Binding a strand edge and its neighbouring helix on ydhR

The target, mono-oxygenase ydhR from Palleronia (possibly one domain of it), offers a largely polar site where strands lie beside a helix. A binder must replace water around backbone groups, hydroxyls and charges of both signs while finding enough surface to pack against. Here the binder is an antibody Fv. All structures and binding effects below are model predictions, and none is an experimental finding.

Target sequence: MHALIRFDTTDADAFLDAYASASERRDQAGLTQLQLWREQGTSAVWGLYDVADREKVAEWLSSETGLRNTLSGTEAHYLGTV

Starting antibody: VH: QVQLQESGPGLVKPSETLSLTCTVSGGVSISNFPSVGWIRQPPGKGLEWIGSIYYGRSTEYNPSLKSRVTISVDTSKNQFSLKMNSMTAADTAVYYCARLWRMKIVDPNQKTESELDYWGQGTLVTVSS VL: QSALTQPPSVSGAPGQRVAISCTGSSANIGRGNWVHWYQQLPRTAPKLLIYGNKNRPSGVPDRFSGSQSGTSASLVITGLQPEDEADYFCQSWDQSLEAIVFGTGTKVTVL

Modelled complex:
Amino acid sequence: MHALIRFDTTDADAFLDAYASASERRDQAGLTQLQLWREQGTSAVWGLYDVADREKVAEWLSSETGLRNTLSGTEAHYLGTV
Amino acid sequence: QVQLQESGPGLVKPSETLSLTCTVSGGVSISNFPSVGWIRQPPGKGLEWIGSIYYGRSTEYNPSLKSRVTISVDTSKNQFSLKMNSMTAADTAVYYCARLWRMKIVDPNQKTESELDYWGQGTLVTVSS
Amino acid sequence: QSALTQPPSVSGAPGQRVAISCTGSSANIGRGNWVHWYQQLPRTAPKLLIYGNKNRPSGVPDRFSGSQSGTSASLVITGLQPEDEADYFCQSWDQSLEAIVFGTGTKVTVL
């Protein structure tokens, strides 16, 4: 299944540095990154992922302390292909 | 390094409007600090969430207070504001602003994480004639 | 009624273990919404102690731990120290109220 995640950040460059450093923990949470975008006109970053286990993704989003310092929040949507 | 400071009158008359500000400092502009919650604590009592402003001006309010509360932001002054109408003695409390961190998972059952990870020192507001 | 209930007080001697319960409902903790804990030292603002049920912010000692099960959560302090004497509040999101809700608060006394 897929997840579309909005990362609400105050500094997209700081977020992206922290995000790159978290790649192994992200892989362990079962996320395979398909796309990563900056939103036009804001600092927000969007990721599209193939997801193995939505409960591991939720735990990763809650517990990833390196990312937390660069974020004000996140919103995740789980999606199916039509 | 990020600092939040509440300011406003310490004394408010019954039926009047409380107006407080929360100033963000420590080398961070308010555009890099987009989410603030307001919380109050009556002396010797527990914590009550008043409301929050998110992501460039979306707001949420405690349902019990919503009819008399307005939260806003002024980016030119690095300030968040709280206005509360029709004050009574029951509104006497220390008022805090705090940075809000939020995670939302939109799943068949929405799950939400909302925590206040950075608090101001608070300001006592007394409602007395 | 308060959405989250805590015991009014707990106590222990230095070095002991204390636990603080936080009891909610299916509208908050029981639906899987996360629990956060705040420490409030006398005459100071609250400070985030535990977030996301079990995570410690930088600077919080590992003698503080959190857990969640069913409609309840728990904060455990091991190796209790005099500086741990404070009020402790749990907090979650209540979906039916669409509100942040705090626990009733627990005073920890170090004997």

H: and L: mark heavy- and light-chain residues, numbered sequentially along each chain; residues without a prefix belong to the target. At the start, CDR-H3 pairs backbone to backbone with the strand from Ser72 to Ala76, and its acidic residues meet Arg54 and Arg68. CDR-H1 and CDR-H2 lie near Asp8 and Thr10, while the light chain faces the helix around Ser62. Each step is compared with the template, the best design so far.

Step 1 makes H:p.Trp101Phe and H:p.Arg102Tyr in CDR-H3, and predicted affinity increases greatly. H:Phe101 keeps the tryptophan's packing against Arg68, Ser72 and Gly73 and adds Leu71. H:Arg102 offered only backbone hydrogen bonds to Ser72 and Thr74. The tyrosine retains these, lies across Asp8 and the strand, and hydrogen-bonds to Asp8. Glycine leaves room for a flat ring, which may explain the fit, although the two substitutions cannot be credited separately. Both enter the template.

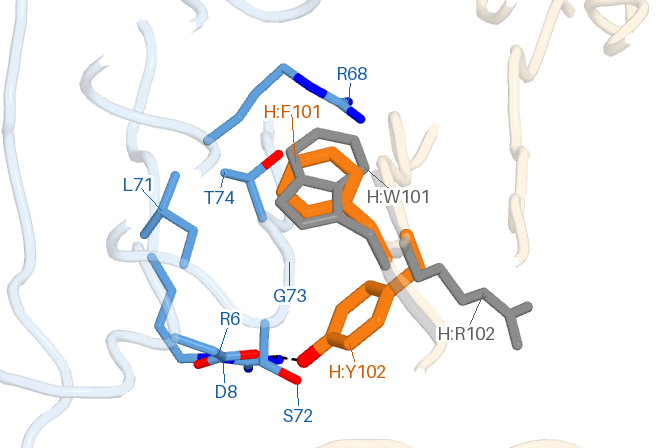
H:p.Trp101Phe and H:p.Arg102Tyr near Asp8, Arg68 and Leu71 to Thr74, with old side chains gray, new ones orange and target residues blue. Only one of the repeated predictions is pictured each time, with dashes for its possible hydrogen bonds; the discussion ignores those that don't recur across predictions.

Step 2 combines H:p.Tyr55Asp in CDR-H2 with L:p.Tyr51His in CDR-L2. The predicted effect is negative. H:Tyr55 packed against Asp8, Thr9 and Ser72 and bonded to the Thr9 backbone; aspartate hardly reaches this patch and may be repelled by Asp8. L:His51 gives up the tyrosine's hydrogen bond and packing with Arg68, contacting Ser62 instead. The template stays.

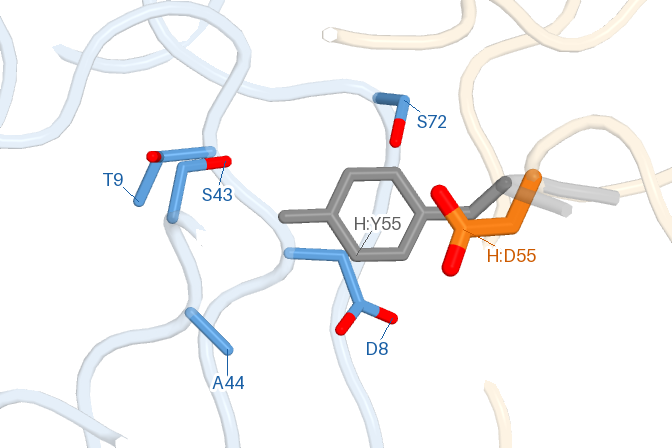
H:p.Tyr55Asp beside Asp8, Thr9 and Ser72.

Step 3 introduces H:p.Ser31Arg and H:p.Pro34Leu in CDR-H1, and predicted affinity increases. Position 31 has no stable target contact either way, and position 34 only grazes Ser72. Between them, however, H:Phe33 now packs against Asp8, Thr42 and Ala44. Removing proline's backbone constraint may let the loop present this ring better. Both substitutions are carried forward.

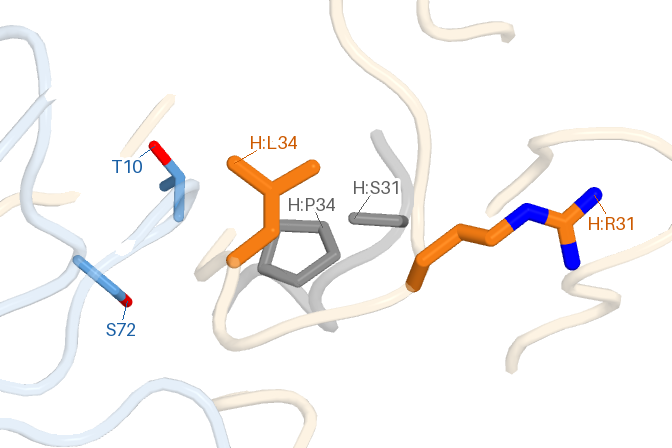
H:p.Pro34Leu and H:p.Ser31Arg, shown with Thr10 and Ser72.

With H:p.Leu100Ser and H:p.Val106Lys in step 4, predicted affinity decreases. Position 100 remains at the fringe of Ser72, and H:Lys106 reproduces valine's packing on Glu75 and His77 and its backbone pairing with Ala76. The contacts do not explain the loss, and neither substitution is kept.

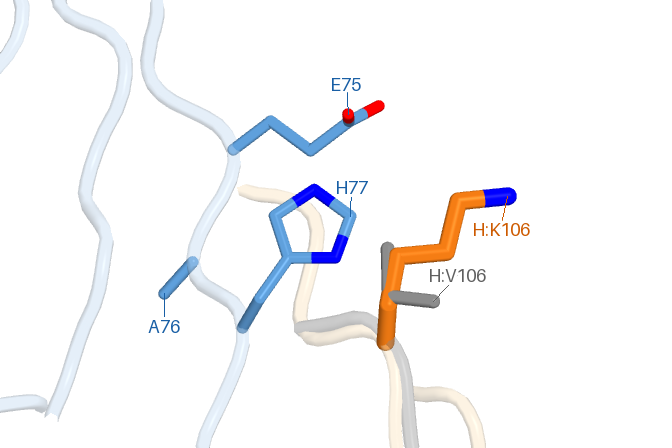
H:p.Val106Lys beside Glu75, Ala76 and His77.

Step 5 brings together H:p.Met103Leu, H:p.Val106Lys, H:p.Ser114Ile and H:p.Glu115Asp, with a positive predicted effect. H:Leu103 keeps methionine's packing on Leu61 and Ser62 and adds Thr74, bridging helix and strand. H:Lys106 again preserves valine's contacts, H:Ile114 stays off the target like the serine before it, and H:Asp115 maintains the salt bridge to Arg68. Nearby, H:Glu113 gains bonds to Ser62 and Arg68, and H:Ile105 regains packing on Ala58. A better-seated loop is a plausible cause. All four join the template, including the lysine that accompanied a loss in step 4.

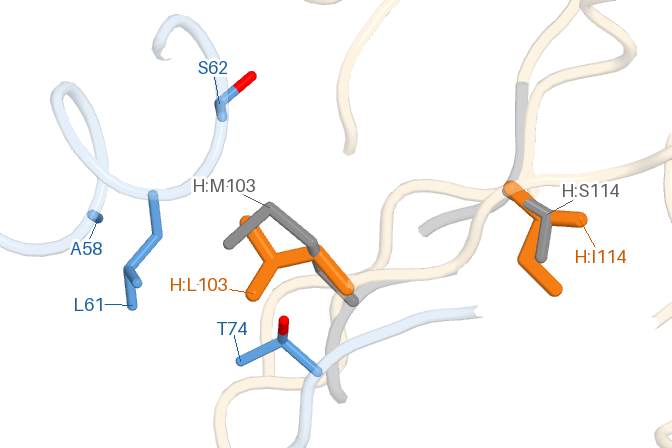
H:p.Met103Leu and H:p.Ser114Ile, shown with Ala58, Leu61, Ser62 and Thr74.

Step 6 tries L:p.Tyr51His with L:p.Gly52Ser and leaves predicted affinity essentially unchanged. Histidine still packs on Arg68 but loses the tyrosine's hydrogen bonds to Thr65 and the Ser63 backbone. L:Ser52 adds a bond to Ser62, which glycine scarcely touched, perhaps compensating. The template is retained.

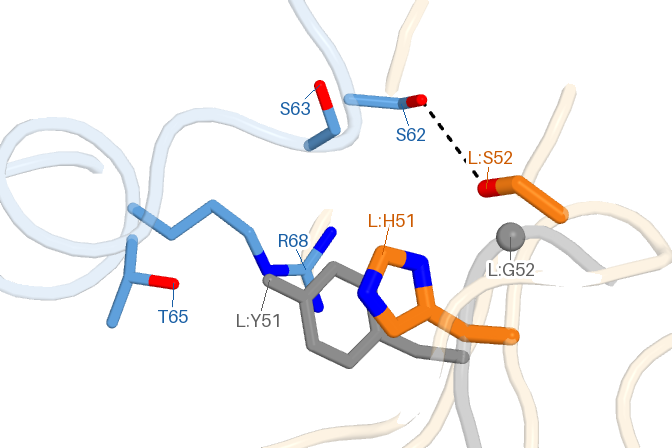
L:p.Tyr51His and L:p.Gly52Ser facing Ser62, Ser63, Thr65 and Arg68.

In step 7, H:p.Asp107Glu, H:p.Asp115Tyr, L:p.Tyr51Leu and L:p.Lys54Ser have a strongly negative predicted effect. The salt bridges from H:Asp107 to Arg54, H:Asp115 to Arg68 and L:Lys54 to Glu59 all disappear. L:Leu51 cannot make the tyrosine's hydrogen bonds and only brushes Arg68. Glutamate at H:107 keeps the charge yet misses Arg54, a reminder that ion pairs also depend on geometry. The blame cannot be divided, and all four are discarded.

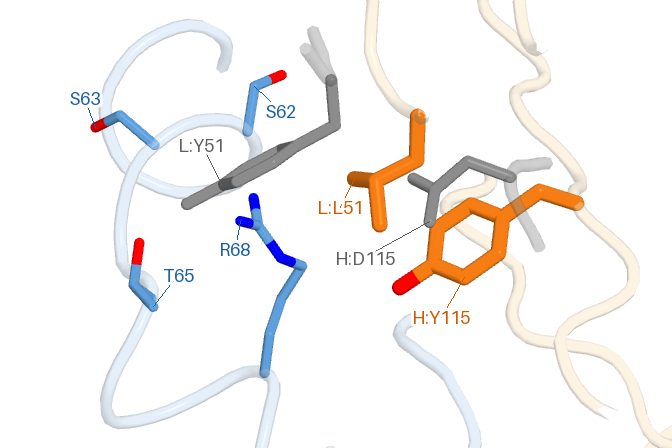
L:p.Tyr51Leu and H:p.Asp115Tyr near Ser62, Ser63, Thr65 and Arg68.

Step 8 makes H:p.Arg99Ala and H:p.Tyr102Arg. Predicted affinity decreases sharply, and the antibody can no longer be placed on the target with confidence. In the template, H:Arg99 bonds to the Leu71 backbone, and H:Tyr102 covers Asp8, Ser72 and Gly73. Removing these neighbouring supports may unseat the loop, but there are no reliable new contacts to read. The template stands.

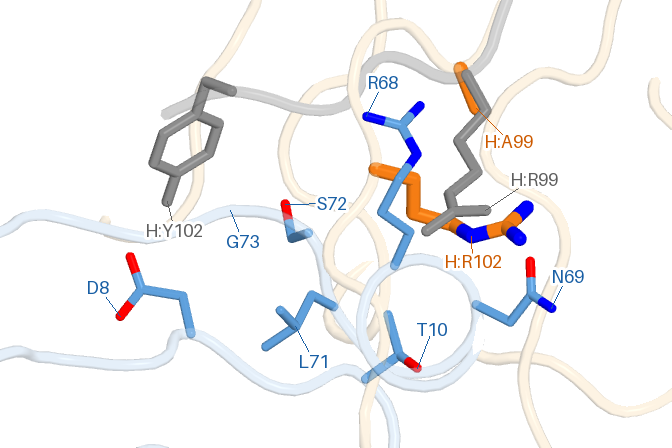
H:p.Tyr102Arg and H:p.Arg99Ala overlaid on the template's pose, near Asp8 and Leu71 to Gly73.

For H:p.Arg99Phe, H:p.Phe101Ile, H:p.Tyr102Arg and H:p.Ile105Val in step 9, the predicted effect is strongly negative, again without a trustworthy pose. Besides altering the supports just described, this variant removes the ring against Arg68, Leu71 and Gly73 and shortens the side chain against Ala58 and Tyr78. Any of these could contribute, and none is adopted.

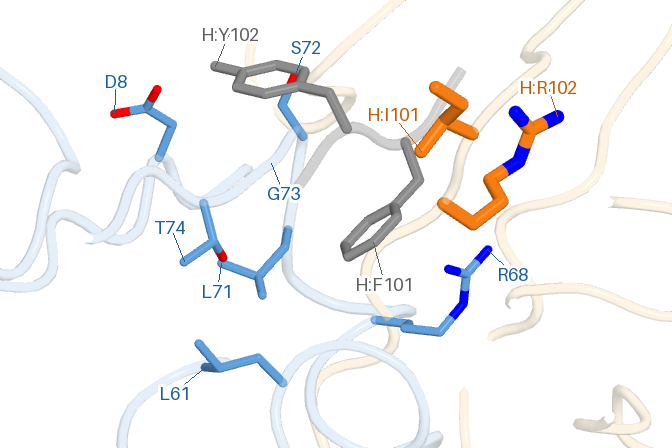
H:p.Tyr102Arg and H:p.Phe101Ile overlaid on the template's pose, near Asp8, Arg68 and Leu71 to Thr74.

Step 10 applies H:p.Phe33Asn, H:p.Ser35Asp, H:p.Phe101Ile and L:p.Asn55Gly, and predicted affinity decreases greatly. H:Asn33 trades the ring's packing on Asp8, Thr9, Thr42 and Ala44 for hydrogen bonds to Thr9, Ser43 and Ser72. H:Asp35 still bonds to Ser72, though no longer through its backbone. H:Ile101 holds only Arg68, and L:Gly55 loses the contact with Ser63. New hydrogen bonds, which must compete with water, apparently do not repay the lost packing. The variant is set aside.

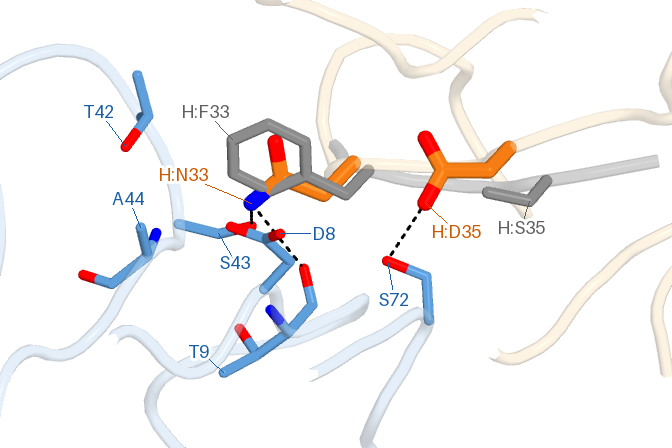
H:p.Phe33Asn and H:p.Ser35Asp among Asp8, Thr9, Thr42 to Ala44 and Ser72.

Step 11 pairs H:p.Lys104Leu with H:p.Asp117Ser, and the predicted effect is neutral. H:Leu104 preserves the backbone bonds to Thr74 and Ala76 and adds packing on Glu75. H:Ser117 gives up a salt bridge to Arg68, which may be affordable because other acidic residues remain nearby. The template does not change.

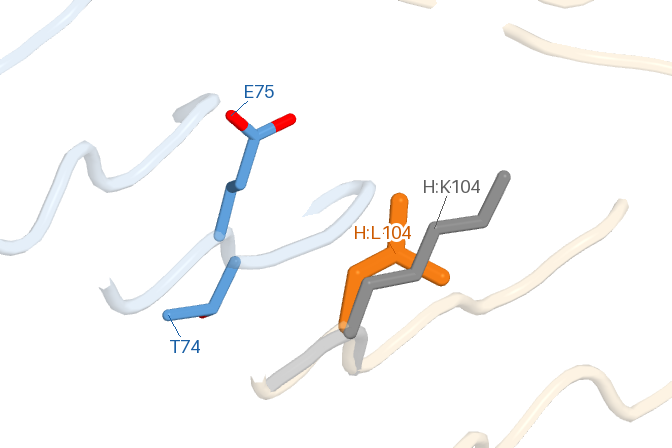
H:p.Lys104Leu beside Thr74 and Glu75.

After H:p.Asn32Glu and H:p.Phe101His in step 12, predicted affinity is about the same. H:Glu32 leaves Thr10 and bonds to the Ser43 backbone instead. H:His101 loses Gly73 but still packs against Arg68 and Leu71, suggesting that another flat ring can do much of phenylalanine's job. Neither is carried forward.

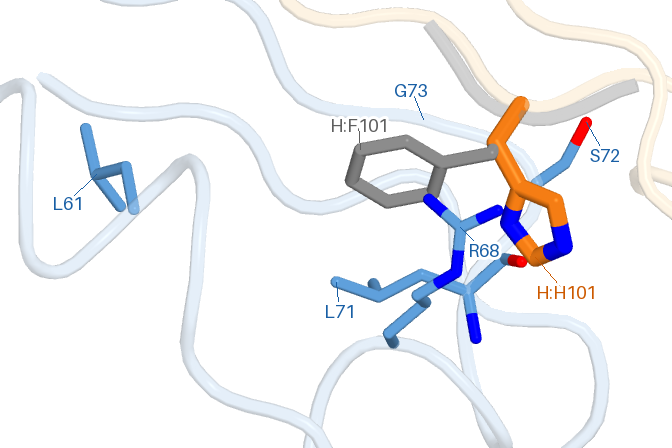
H:p.Phe101His near Leu61, Arg68 and Leu71 to Gly73.

Step 13 makes H:p.Tyr102Arg and H:p.Asp115Lys, giving a large decrease in predicted affinity. H:Arg102 keeps the backbone pairing but loses the tyrosine's side-chain contacts, and it forms no salt bridge with Asp8 despite its opposite charge. H:Lys115 replaces an ion pair with a positive charge close to Arg68, which is probably repulsive. Both are rejected.

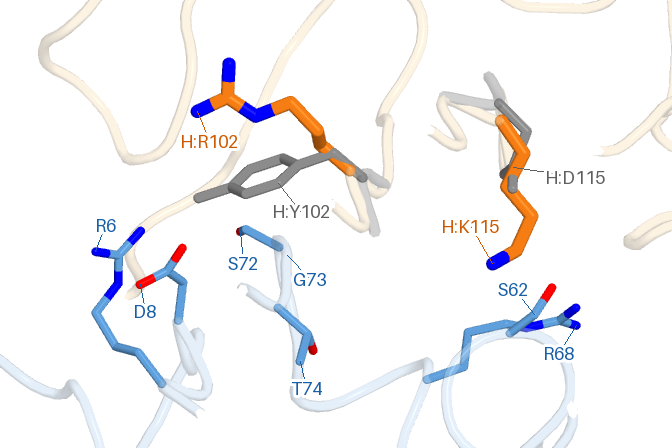
H:p.Tyr102Arg and H:p.Asp115Lys, shown with Asp8, Arg68 and Ser72 to Thr74.

H:p.Ile105Phe and H:p.Pro108Asp, in step 14, produce no clear change in predicted affinity. The phenylalanine adds Leu61 and Ala76 to isoleucine's contacts with Ala58 and Tyr78, while H:Asp108, like proline, only skims Arg54. This hydrophobic patch seems to have room for a larger group, but the added packing brings no evident net gain. The template remains.

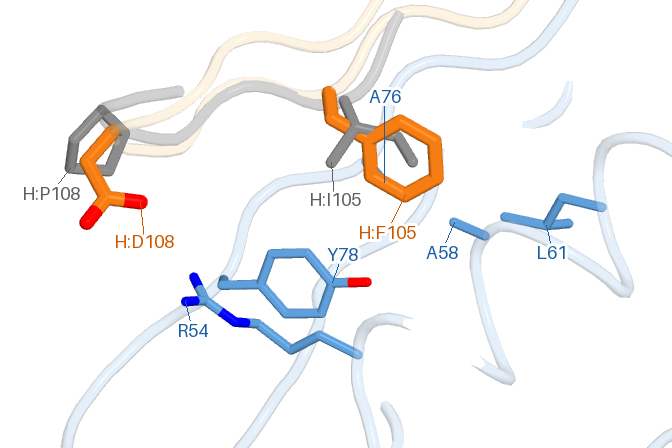
H:p.Ile105Phe and H:p.Pro108Asp near Arg54, Ala58, Leu61, Ala76 and Tyr78.

Step 15 combines H:p.Arg57Leu, H:p.Phe101His, H:p.Tyr118Phe and L:p.Trp34Tyr; the predicted effect is negative. H:Arg57 formed a salt bridge with Asp8 while lying against the like-charged Arg6, and leucine contacts neither. H:His101 packs on Arg68 and Ser72 and bonds to the Leu71 backbone, while H:118 stays away from the target. In the framework, L:Tyr34 gains a hydrogen bond to Ser62 but loses tryptophan's packing on Ala58. Since H:His101 was tolerated in step 12, the lost contacts with Asp8 and Ala58 are the likelier causes. Nothing is kept.

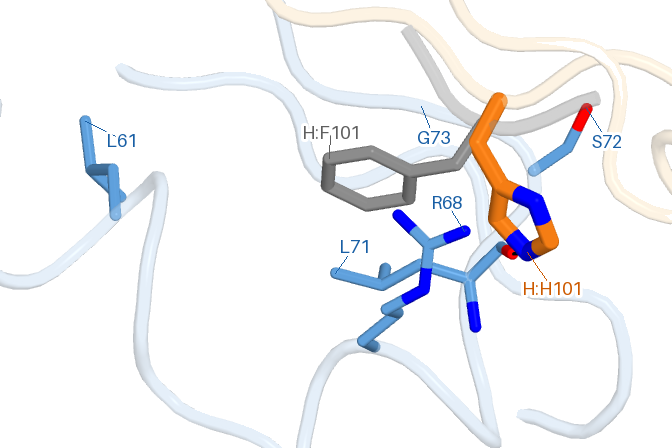
H:p.Phe101His with Arg68 and Leu71 to Gly73.

Step 16 introduces H:p.Tyr102Glu and H:p.Lys104Ile, and predicted affinity decreases. Both positions keep their backbone pairing, and H:Ile104 adds packing on Glu75, much as leucine did in the neutral step 11. Suspicion therefore falls on H:Glu102, which loses the tyrosine's packing and its bond to Asp8. Variants with either charge here fare worse, pointing to the missing phenol group more than to charge. The template holds.

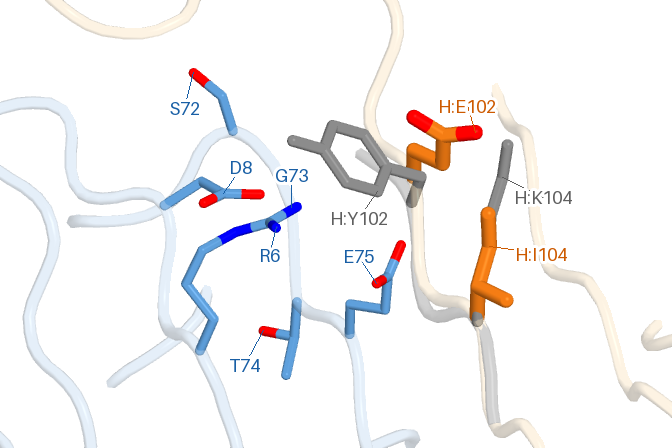
H:p.Tyr102Glu and H:p.Lys104Ile beside Arg6, Asp8 and Ser72 to Glu75.

In step 17, H:p.Asn32Gly and H:p.Leu103Ile have a neutral predicted effect. H:Gly32 loses asparagine's packing on Thr10 and Ser43 but bonds to Thr10 backbone to backbone. H:Ile103 keeps Leu61 and Ser62 while losing Thr74, and H:Glu113 releases Ser62 and Arg68. These contacts appear dispensable in this combination, and the template is unchanged.

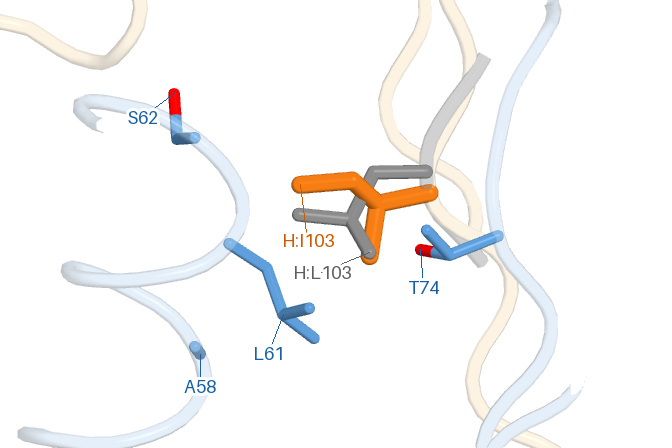
H:p.Leu103Ile among Ala58, Leu61, Ser62 and Thr74.

The best design overall is the template from step 5, carrying the substitutions of steps 1, 3 and 5. Its interface is modelled with confidence, and its predicted affinity is far above that of the starting antibody.

Final antibody: VH: QVQLQESGPGLVKPSETLSLTCTVSGGVSIRNFLSVGWIRQPPGKGLEWIGSIYYGRSTEYNPSLKSRVTISVDTSKNQFSLKMNSMTAADTAVYYCARLFYLKIKDPNQKTEIDLDYWGQGTLVTVSS VL: QSALTQPPSVSGAPGQRVAISCTGSSANIGRGNWVHWYQQLPRTAPKLLIYGNKNRPSGVPDRFSGSQSGTSASLVITGLQPEDEADYFCQSWDQSLEAIVFGTGTKVTVL

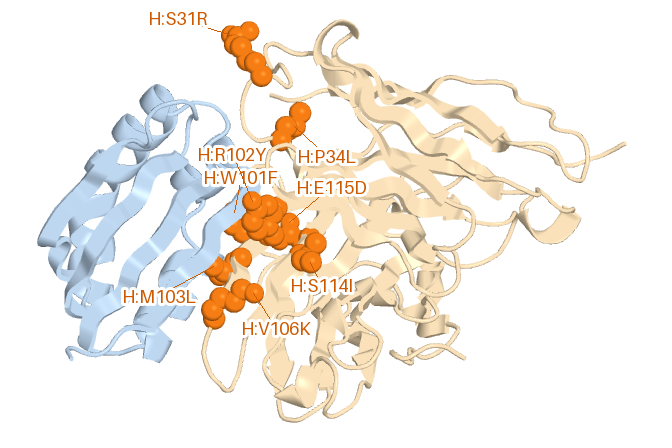
The whole final complex, with the target pale blue, the antibody pale orange and side chains that differ from the start as orange spheres.

The predictions favor a CDR-H3 that pairs with the Ser72 to Ala76 strand through H:102, H:104 and H:106, with rings packed alongside. The best-supported choice is tyrosine at H:102, covering Gly73 and bonding to Asp8. They also favor phenylalanine or perhaps histidine at H:101, phenylalanine at H:33 against Thr42 and Ala44, and hydrophobic side chains at H:103 and H:105 facing Leu61, Ala58 and Tyr78. Around this core, the preferred design places aspartates at H:115 and H:107 against Arg68 and Arg54, arginines at H:99 and H:57 against the Leu71 backbone and Asp8, and L:Lys54 against Glu59. Positions H:32, H:104 and H:117 appear more tolerant.

Because every step changes several residues, these preferences are inferences. The predictions argue against a charged residue at H:102, isoleucine at H:101, a positive charge at H:115, stripping several salt bridges at once, and exchanging the H:33 ring for a small polar side chain.